# Side-chain choices in a minibinder against an EthD domain-containing protein

A surface that mixes oily side chains with charged ones poses an awkward chemical problem. A binder has to cover the nonpolar parts while leaving each charge and backbone polar group either a partner or access to water. The site studied here, on an EthD domain-containing protein from an Actinomycetes bacterium, was such a surface, with leucines, phenylalanines and glutamates on its strands and arginines on a nearby helix.

The target sequence: MICFLSARRLKPGAFDDFRRAWEPERWPPEAIRAYHLSSPDDENLVVSFGLYEGGLADRERIRDGHGDDAGRLNRIADHVEETLLEGVFEVVEEVEPAGA

The starting binder, a helical protein of 75 residues: MSRREEILERAREAFRRKDEVYRENPNAGSDELSGLQMDLMGEVYMHLNRGDLDEAEEYLEEAEEAADELIEKFS

Predicted starting complex, target first:
Amino acid sequence: MICFLSARRLKPGAFDDFRRAWEPERWPPEAIRAYHLSSPDDENLVVSFGLYEGGLADRERIRDGHGDDAGRLNRIADHVEETLLEGVFEVVEEVEPAGA
Amino acid sequence: MSRREEILERAREAFRRKDEVYRENPNAGSDELSGLQMDLMGEVYMHLNRGDLDEAEEYLEEAEEAADELIEKFS
């Protein structure tokens, strides 16, 4: 399982525009789910991540499987003040709560 | 400033430079160097989390180089 994660500070009031620019053309079959997280203490901070079946060796194919056009990252960047973190991560552990 | 804090600050600068390329160049986001830089940054954070500062910095240097190449390609 791998995770594509970004933490961004958006321009003030830009979440709806960012969310529209962020939307991929499609989801590859490896896609499990994705999240956008916000902070009550920093209204413009957004953490976005997606979880995918597969390993790090699959990351390029999985990335390409969204079918995104060349302008997608340009459109996202228009609404971003600062990218704080961005990367592809291997999920090294999933923790099941007791009694699952 | 600690070595860990210096690595994190350099990572933020590399992201800032990449974001500027994307703002100015609609086709930069689909380039192979954008994907490579993202892959390398994942390694930076994983090694920082393990306390492996030498490895984290080696990956960061590669990520900075990928960002520099992206900038030069689309300048």

All structures and outcomes came from computation, and none was measured by experiment.

In the starting model, the binder's first helix lay against the target strand running through Thr83 to Glu86. The loop after that helix met target Ala70 and Asn74. The second helix placed Met38 and Tyr45 on nonpolar strand residues and paired Asp39 with target Arg59 and Arg63. Each mutant was built from, and compared with, the best design up to that point, called the reference.

## F15L

For F15L, the prediction was improved binding relative to the reference, which was still the starting design. Binder Phe15, in the first helix, had rested on target Thr83, Leu84, Leu85 and Glu86, whereas leucine kept only Thr83 and Leu85. Farther along, the backbones of binder Asn25 and Gly29 gained hydrogen bonds to target Asn74. Binder Arg23 left Asn74 and Ala77 and bonded to the backbone of target Glu81. The smaller nonpolar side chain may have let the helix and loop settle more comfortably. F15L was carried forward.

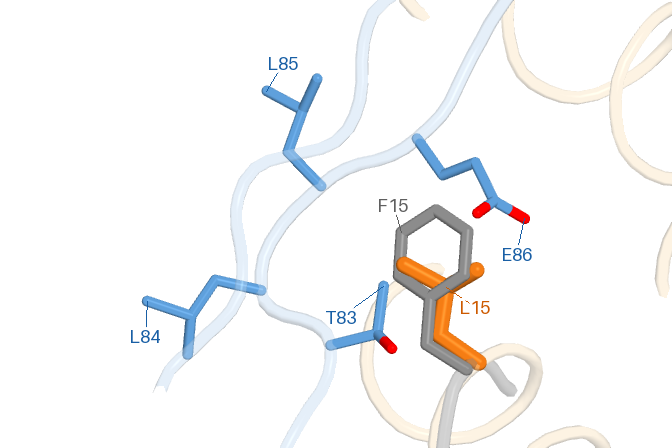
F15L beside target Thr83, Leu84, Leu85 and Glu86, with the old side chain in gray, the new one in orange and target residues in blue. Dashes in these pictures mark polar contacts in a single prediction; a bond that most other predictions lack is treated as absent in the text.

## M41K

When M41K was modeled, it appeared to impair binding severely. Binder Met41, in the second helix, had only grazed target Glu86. A lysine might have been expected to pair with that glutamate, but the mutant could not be placed reliably on the target. One possible reason was that the position was too sheltered for a charge, which is costly to strip of water. Methionine stayed.

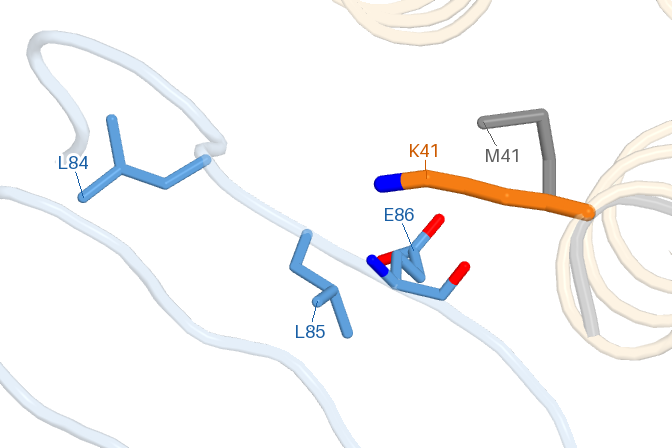
M41K, laid onto the earlier design's pose, with target Leu84, Leu85 and Glu86.

## N25L

Next to the reference, the N25L mutant was predicted to bind about equally well. This binder loop residue bonded to target Asn74 through its backbone, which leucine could do just as asparagine had. Binder Asn27 gained a backbone hydrogen bond to Asn74, and Arg23 traded its bond to target Glu81 for contact with Ala77, with no evident net benefit. The mutation was not kept.

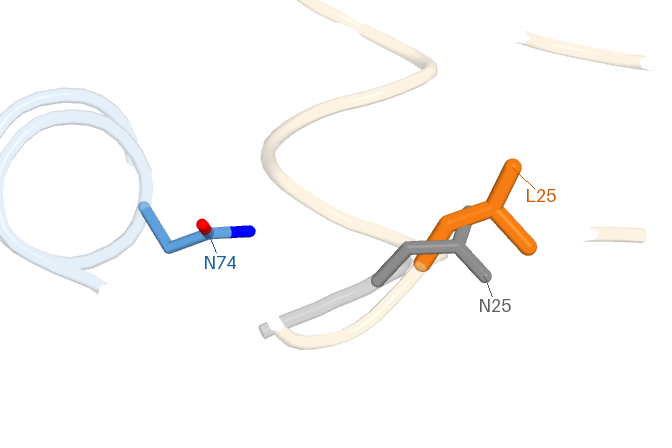
N25L with target Asn74.

## L15A

L15A likely made the design a looser binder than the reference, according to the model. Binder Leu15 had covered target Thr83 and Leu85, and with alanine no dependable binding arrangement emerged. A methyl group was probably too short to reach that patch. Taken with F15L, this suggested a preferred size, with leucine ahead of both a larger and a smaller residue. Leucine remained.

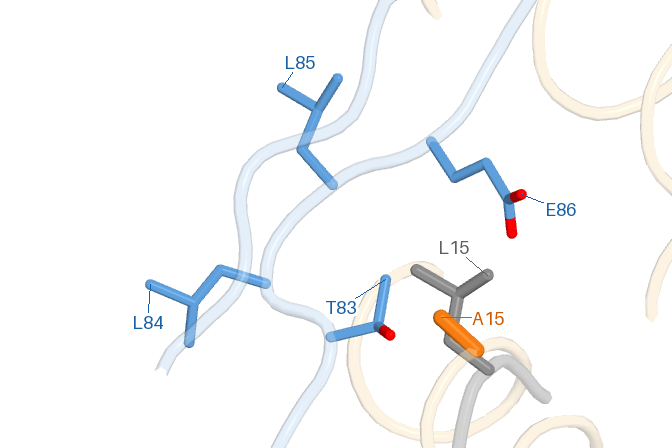
L15A with target Thr83, Leu84, Leu85 and Glu86.

## R23Q

Introducing R23Q left the binder's predicted affinity essentially unchanged. Arg23, in the binder's first helix, had donated hydrogen bonds to the backbone of target Val80 and Glu81, while glutamine only brushed Ala77 and Val80. Elsewhere, binder Met46 gained contact with target Glu90. The arginine's bonds may have been worth little because water could satisfy the same groups. The reference stood.

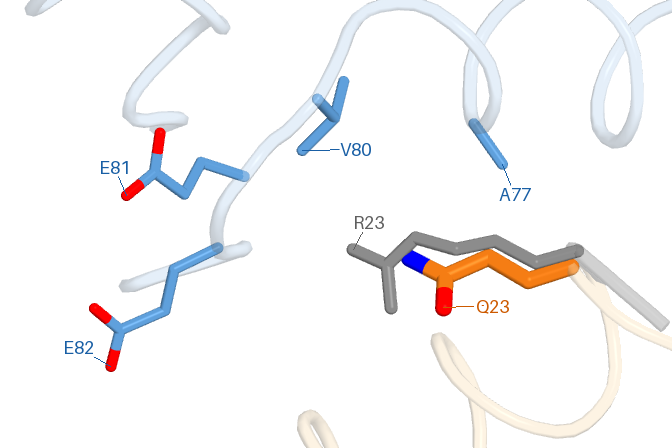
R23Q with target Ala77, Val80, Glu81 and Glu82.

## Y22R

For Y22R, the computed verdict was weakened binding. Binder Tyr22, late in the first helix, had leaned on target Leu73 and bonded through its backbone to Asn74. Arginine had the same backbone to offer, yet the mutant's position on the target was uncertain. A charged group was plausibly a poor neighbor for this partly nonpolar face of the target helix. The mutation was dropped.

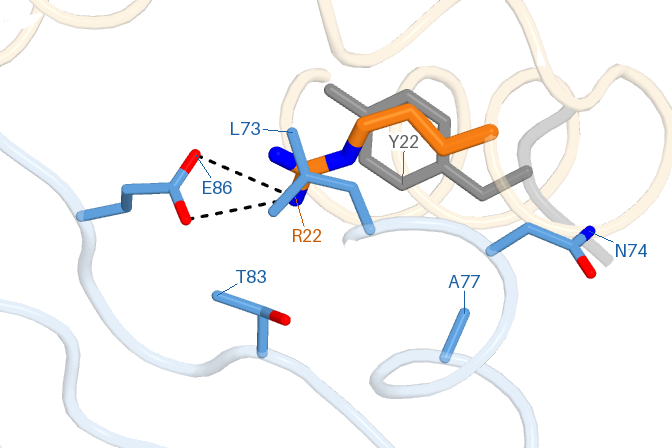
Y22R with target Leu73, Asn74, Ala77, Thr83 and Glu86.

## R16K

In the model, R16K appeared to leave binding unaffected. Binder Arg16, in the first helix, had made only marginal contact with target Glu82, and lysine made no lasting contact with the target. Exchanging one long, positive side chain for another at the rim of the interface apparently changed little. Arginine was retained.

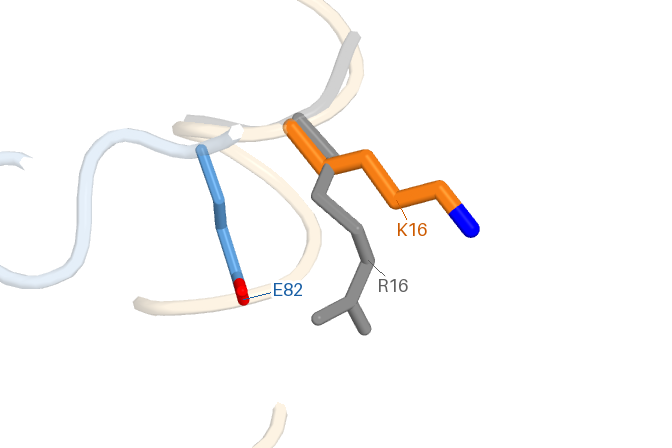
R16K with target Glu82.

## R12K/G35P/Y45N

Compared with the reference, the R12K/G35P/Y45N mutant was predicted to bind worse. Binder Arg12 had only skimmed target Leu84, as Gly35 had Arg63, while Tyr45 had lain on target Leu85 and Phe89. The mutant had no trustworthy placement. Proline could have distorted the second helix, and asparagine could have left the nonpolar patch uncovered, but the three mutations came together and none could be singled out. All were discarded.

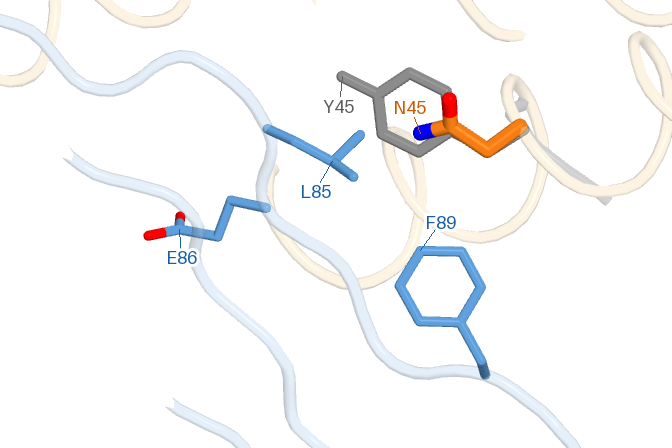
Y45N with target Leu85, Glu86 and Phe89.

## R16V

R16V was expected to give a looser binder than the reference. Valine made closer contact with target Glu82 than binder Arg16 had, and binder Arg23 regained contact with target Ala77, so lost contacts did not explain the result. Valine lacks the positive charge that arginine and lysine both presented near the glutamate, and its branched side chain suits a helix less well. Either could have mattered, and the mutation was set aside.

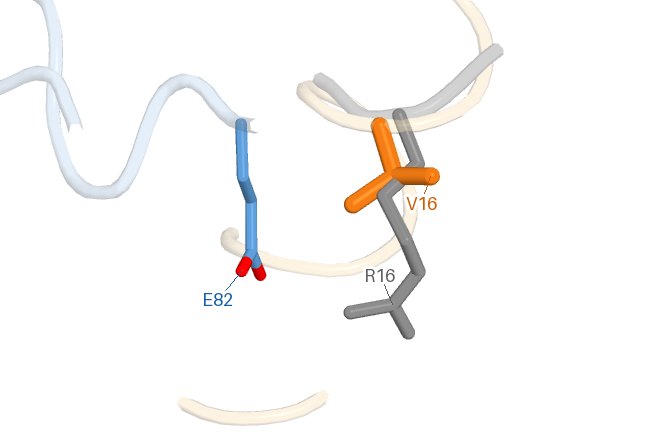
R16V with target Glu82.

## M41R

Introducing M41R sharply decreased the predicted affinity. As with lysine, replacing binder Met41 and its glancing contact with target Glu86 left no credible model of the complex. With both basic residues faring so badly, the position seemed intolerant of a long, positively charged side chain, despite the acid nearby. Methionine again stayed.

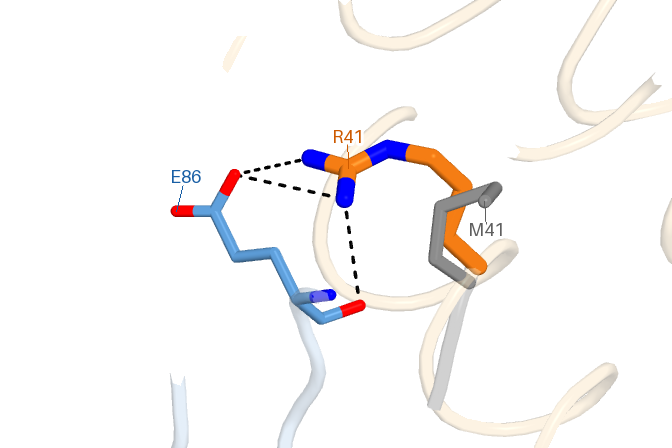
M41R with target Glu86.

## M38Y

For M38Y, binding was predicted to weaken relative to the reference. Binder Met38, in the second helix, had nestled against target Phe4, Glu86, Gly87 and Val88. Tyrosine kept all of these and added hydrogen bonds to the backbone of target Leu5 and Gly87. The contacts alone did not account for the decline, although a rigid ring may have fitted this space less easily than flexible methionine. The mutation was not adopted.

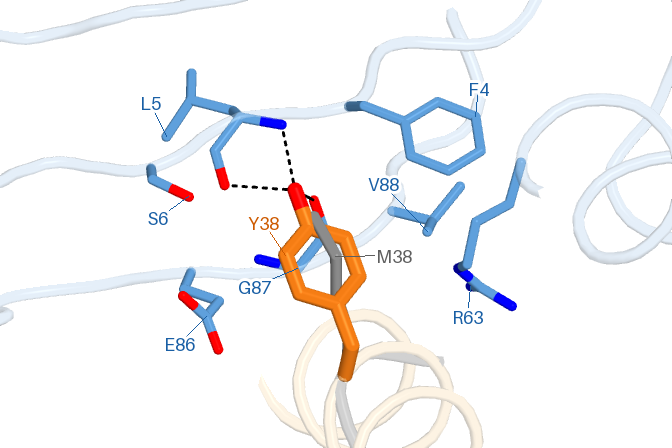
M38Y with target Phe4, Leu5, Ser6, Arg63, Glu86, Gly87 and Val88.

## G35Y

Modeling of G35Y indicated impaired binding. Binder Gly35, in the second helix, had scarcely reached target Arg63. Tyrosine pressed on both Arg63 and Leu73, but binder Met38, about a helical turn away, lost its contact with target Phe4. The ring may have acted as a wedge, making contacts of its own at a neighbor's expense. Glycine was retained.

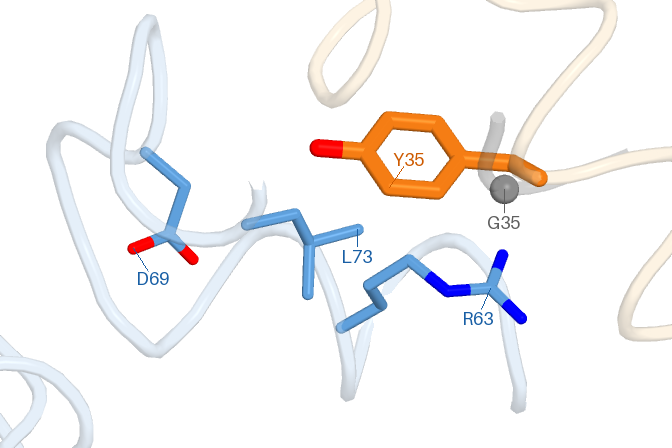
G35Y with target Arg63, Asp69 and Leu73.

## Y22L

Next to the reference, the Y22L mutant was predicted to bind better. Leucine at binder position 22 preserved the backbone hydrogen bond to target Asn74 but gave up tyrosine's contact with Leu73. Binder Arg23 also lost its bond to the backbone of target Glu81, so the gain was not evident from the contacts. Given that arginine had fared worse than tyrosine, a compact, uncharged side chain seemed to suit this spot. Y22L joined F15L in the reference.

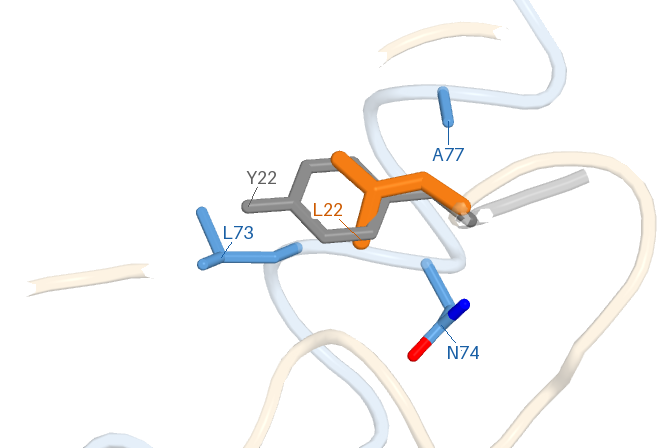
Y22L with target Leu73, Asn74 and Ala77.

## R23K

R23K likely made the binder neither tighter nor looser, by the calculation. In the current reference, binder Arg23 rested on target Ala77, whereas lysine formed hydrogen bonds to the backbone of Val80 and Glu81. These bonds had now been lost with glutamine and gained with lysine without appreciable effect, which suggested that they contributed little. Arginine stayed.

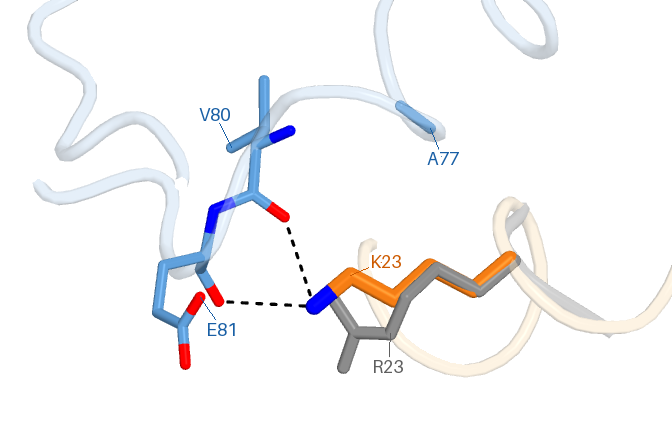
R23K with target Ala77, Val80 and Glu81.

## M38F/M41L/L60I

Introducing M38F/M41L/L60I greatly decreased the computed affinity. Binder Phe38 kept methionine's contacts with target Phe4, Gly87 and Val88 but exchanged Glu86 for Arg63. Leu41 grazed Glu86 as Met41 had, and position 60, in the third helix, had no steady contact before or after. Backbone hydrogen bonds from binder Leu22 and Asn25 to target Asn74 disappeared, as did one from Gly35 to Arg63. A ring at position 38 was a reasonable suspect after M38Y, but this mutant could not isolate it. The set was rejected.

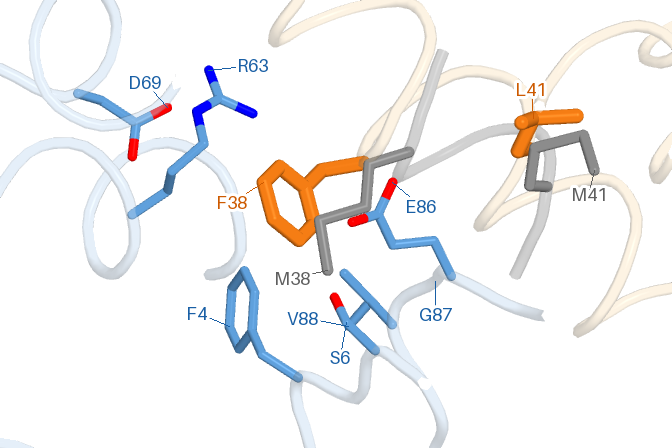
M38F and M41L with target Phe4, Ser6, Arg63, Asp69, Glu86, Gly87 and Val88.

## R4A

For R4A, the prediction was weaker binding than the reference. Neither arginine nor alanine at this position, early in the binder's first helix, had steady contact with the target. Even so, binder Gly35 lost its backbone hydrogen bond to target Arg63, and binder Glu43 lost its salt bridge to Arg59. The effect was presumably indirect, and the contacts did not reveal its route. Arginine was kept.

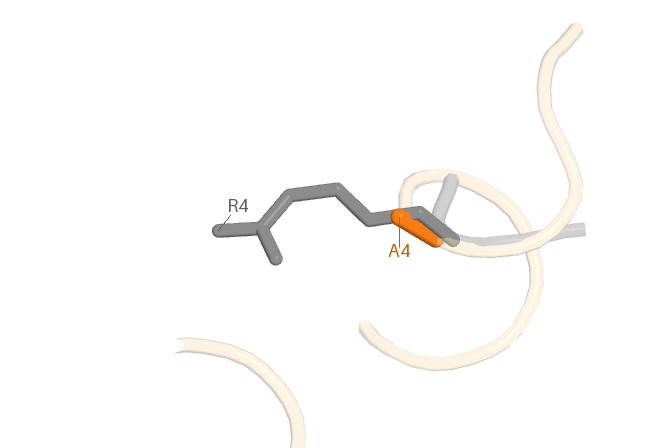
R4A, with no target residue close enough to be drawn.

## S30G/M41L/L60I

When S30G/M41L/L60I was modeled, it appeared to enhance binding. Ser30, in the binder's loop, had rested against target Ala70, and glycine instead made a backbone-to-backbone hydrogen bond with it. Glycine can adopt backbone angles that other residues resist, which may have allowed this approach. Leu41 again only brushed target Glu86, and Ile60 made no steady contact.

M41L and L60I had now appeared in both an unfavorable and a favorable combination. That pointed toward M38F as the earlier liability, but their own share in this gain remained unknown. All three mutations were carried forward.

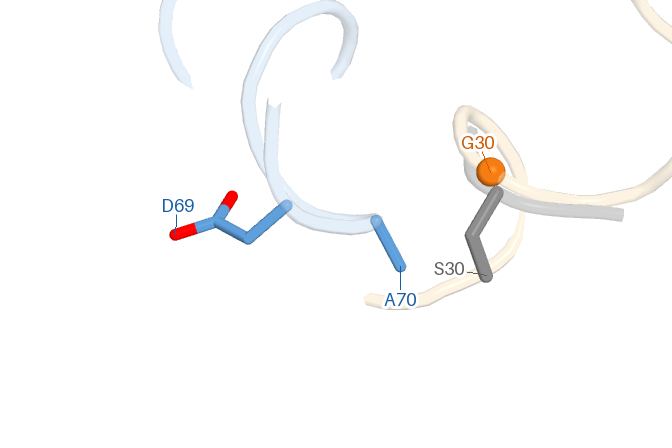
S30G with target Asp69 and Ala70.

## S34Q

Compared with the reference, the S34Q mutant was predicted to bind better. Binder Ser34, in the second helix, had hardly reached target Leu73, and the longer glutamine lay against it. Binder Leu22 also gained contact with target Ala77, while Arg16 lost a salt bridge to Glu82. Glutamine's methylene groups probably covered part of the leucine while its amide could remain in water, and it also favors helices more than serine does. S34Q entered the reference.

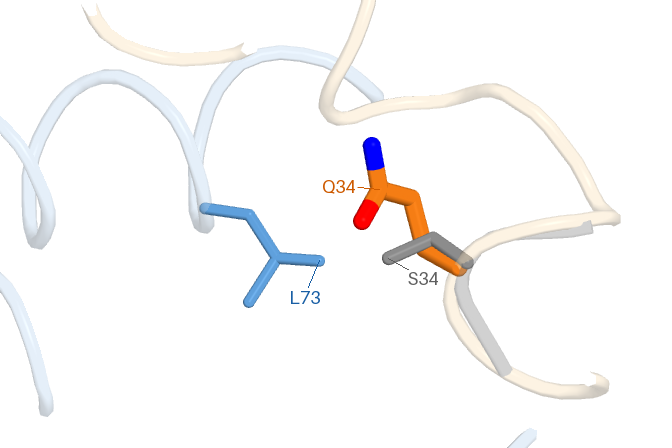
S34Q with target Leu73.

## G30W

G30W was expected to make the design a much looser binder than the reference. Binder Gly30 had bonded backbone to backbone with target Ala70, and with tryptophan no convincing complex was obtained. Serine and glycine had both been accommodated here, so the bulky ring system probably left the loop too little room or freedom to approach. Glycine remained.

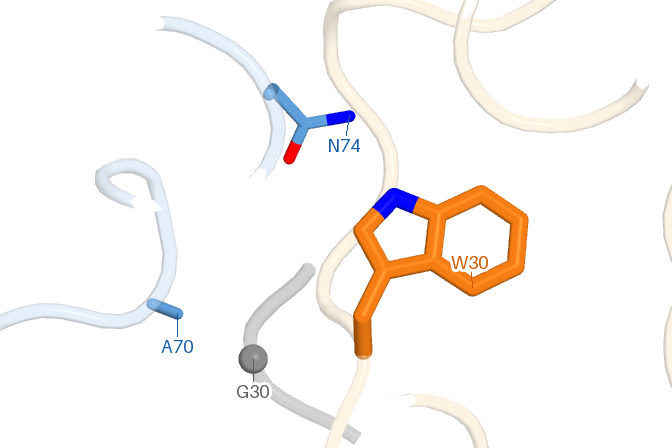
G30W with target Ala70 and Asn74.

## The resulting design

The best design carried F15L/Y22L/S30G/S34Q/M41L/L60I. It was predicted to bind far better than the starting binder, and its interface was modeled with confidence.

Its sequence: MSRREEILERAREALRRKDEVLRENPNAGGDELQGLQMDLLGEVYMHLNRGDLDEAEEYIEEAEEAADELIEKFS

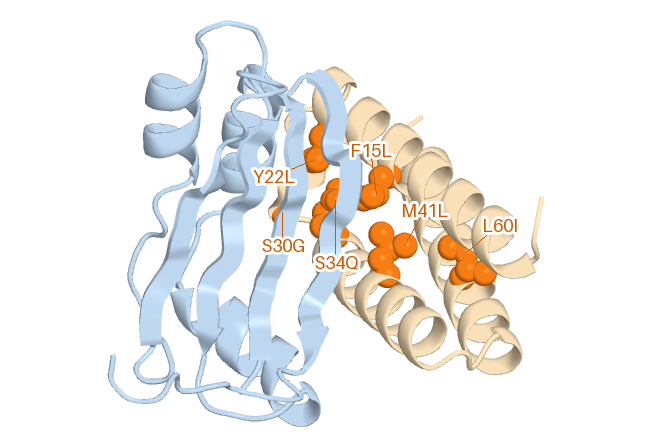
The whole final complex, with the target in pale blue, the binder in pale orange and the side chains that differ from the start as orange spheres.

## What this target wanted from a binder

The predictions favored medium-sized nonpolar side chains against the target's strands: leucine at binder position 15, on Thr83 and Leu85, and methionine at 38, on Phe4 and Glu86 to Val88. Binder Tyr45 and Met46 extended this cover over target Leu85, Phe89 and Leu56, although neither was varied alone.

Along the target helix bearing Leu73, Asn74 and Ala77, the predictions favored leucine at binder position 22 and glutamine at 34. The backbones of binder residues 22, 25 and 29 bonded to Asn74, and Gly30 and Gly35 brought the backbone close to target Ala70 and Arg63. Small residues appeared to suit those last two positions.

Polar pairs completed the modeled interface, though their individual worth was untested. Binder Lys18 met target Glu86, and binder Asp19 bonded to Thr83. Binder Asp39 paired with target Arg59 and Arg63, binder Glu43 with Arg59, and binder Arg50 with Glu90. Binder positions 23 and 25 tolerated the substitutions tried, and position 16 accepted either arginine or lysine.

The predictions argued against basic residues at binder position 41, arginine at 22, aromatic rings at 30, 35 and 38, valine at 16, and alanine at 15 or 4. Throughout, a side chain's size and chemical fit to its surroundings were a better guide to predicted binding than the addition of contacts.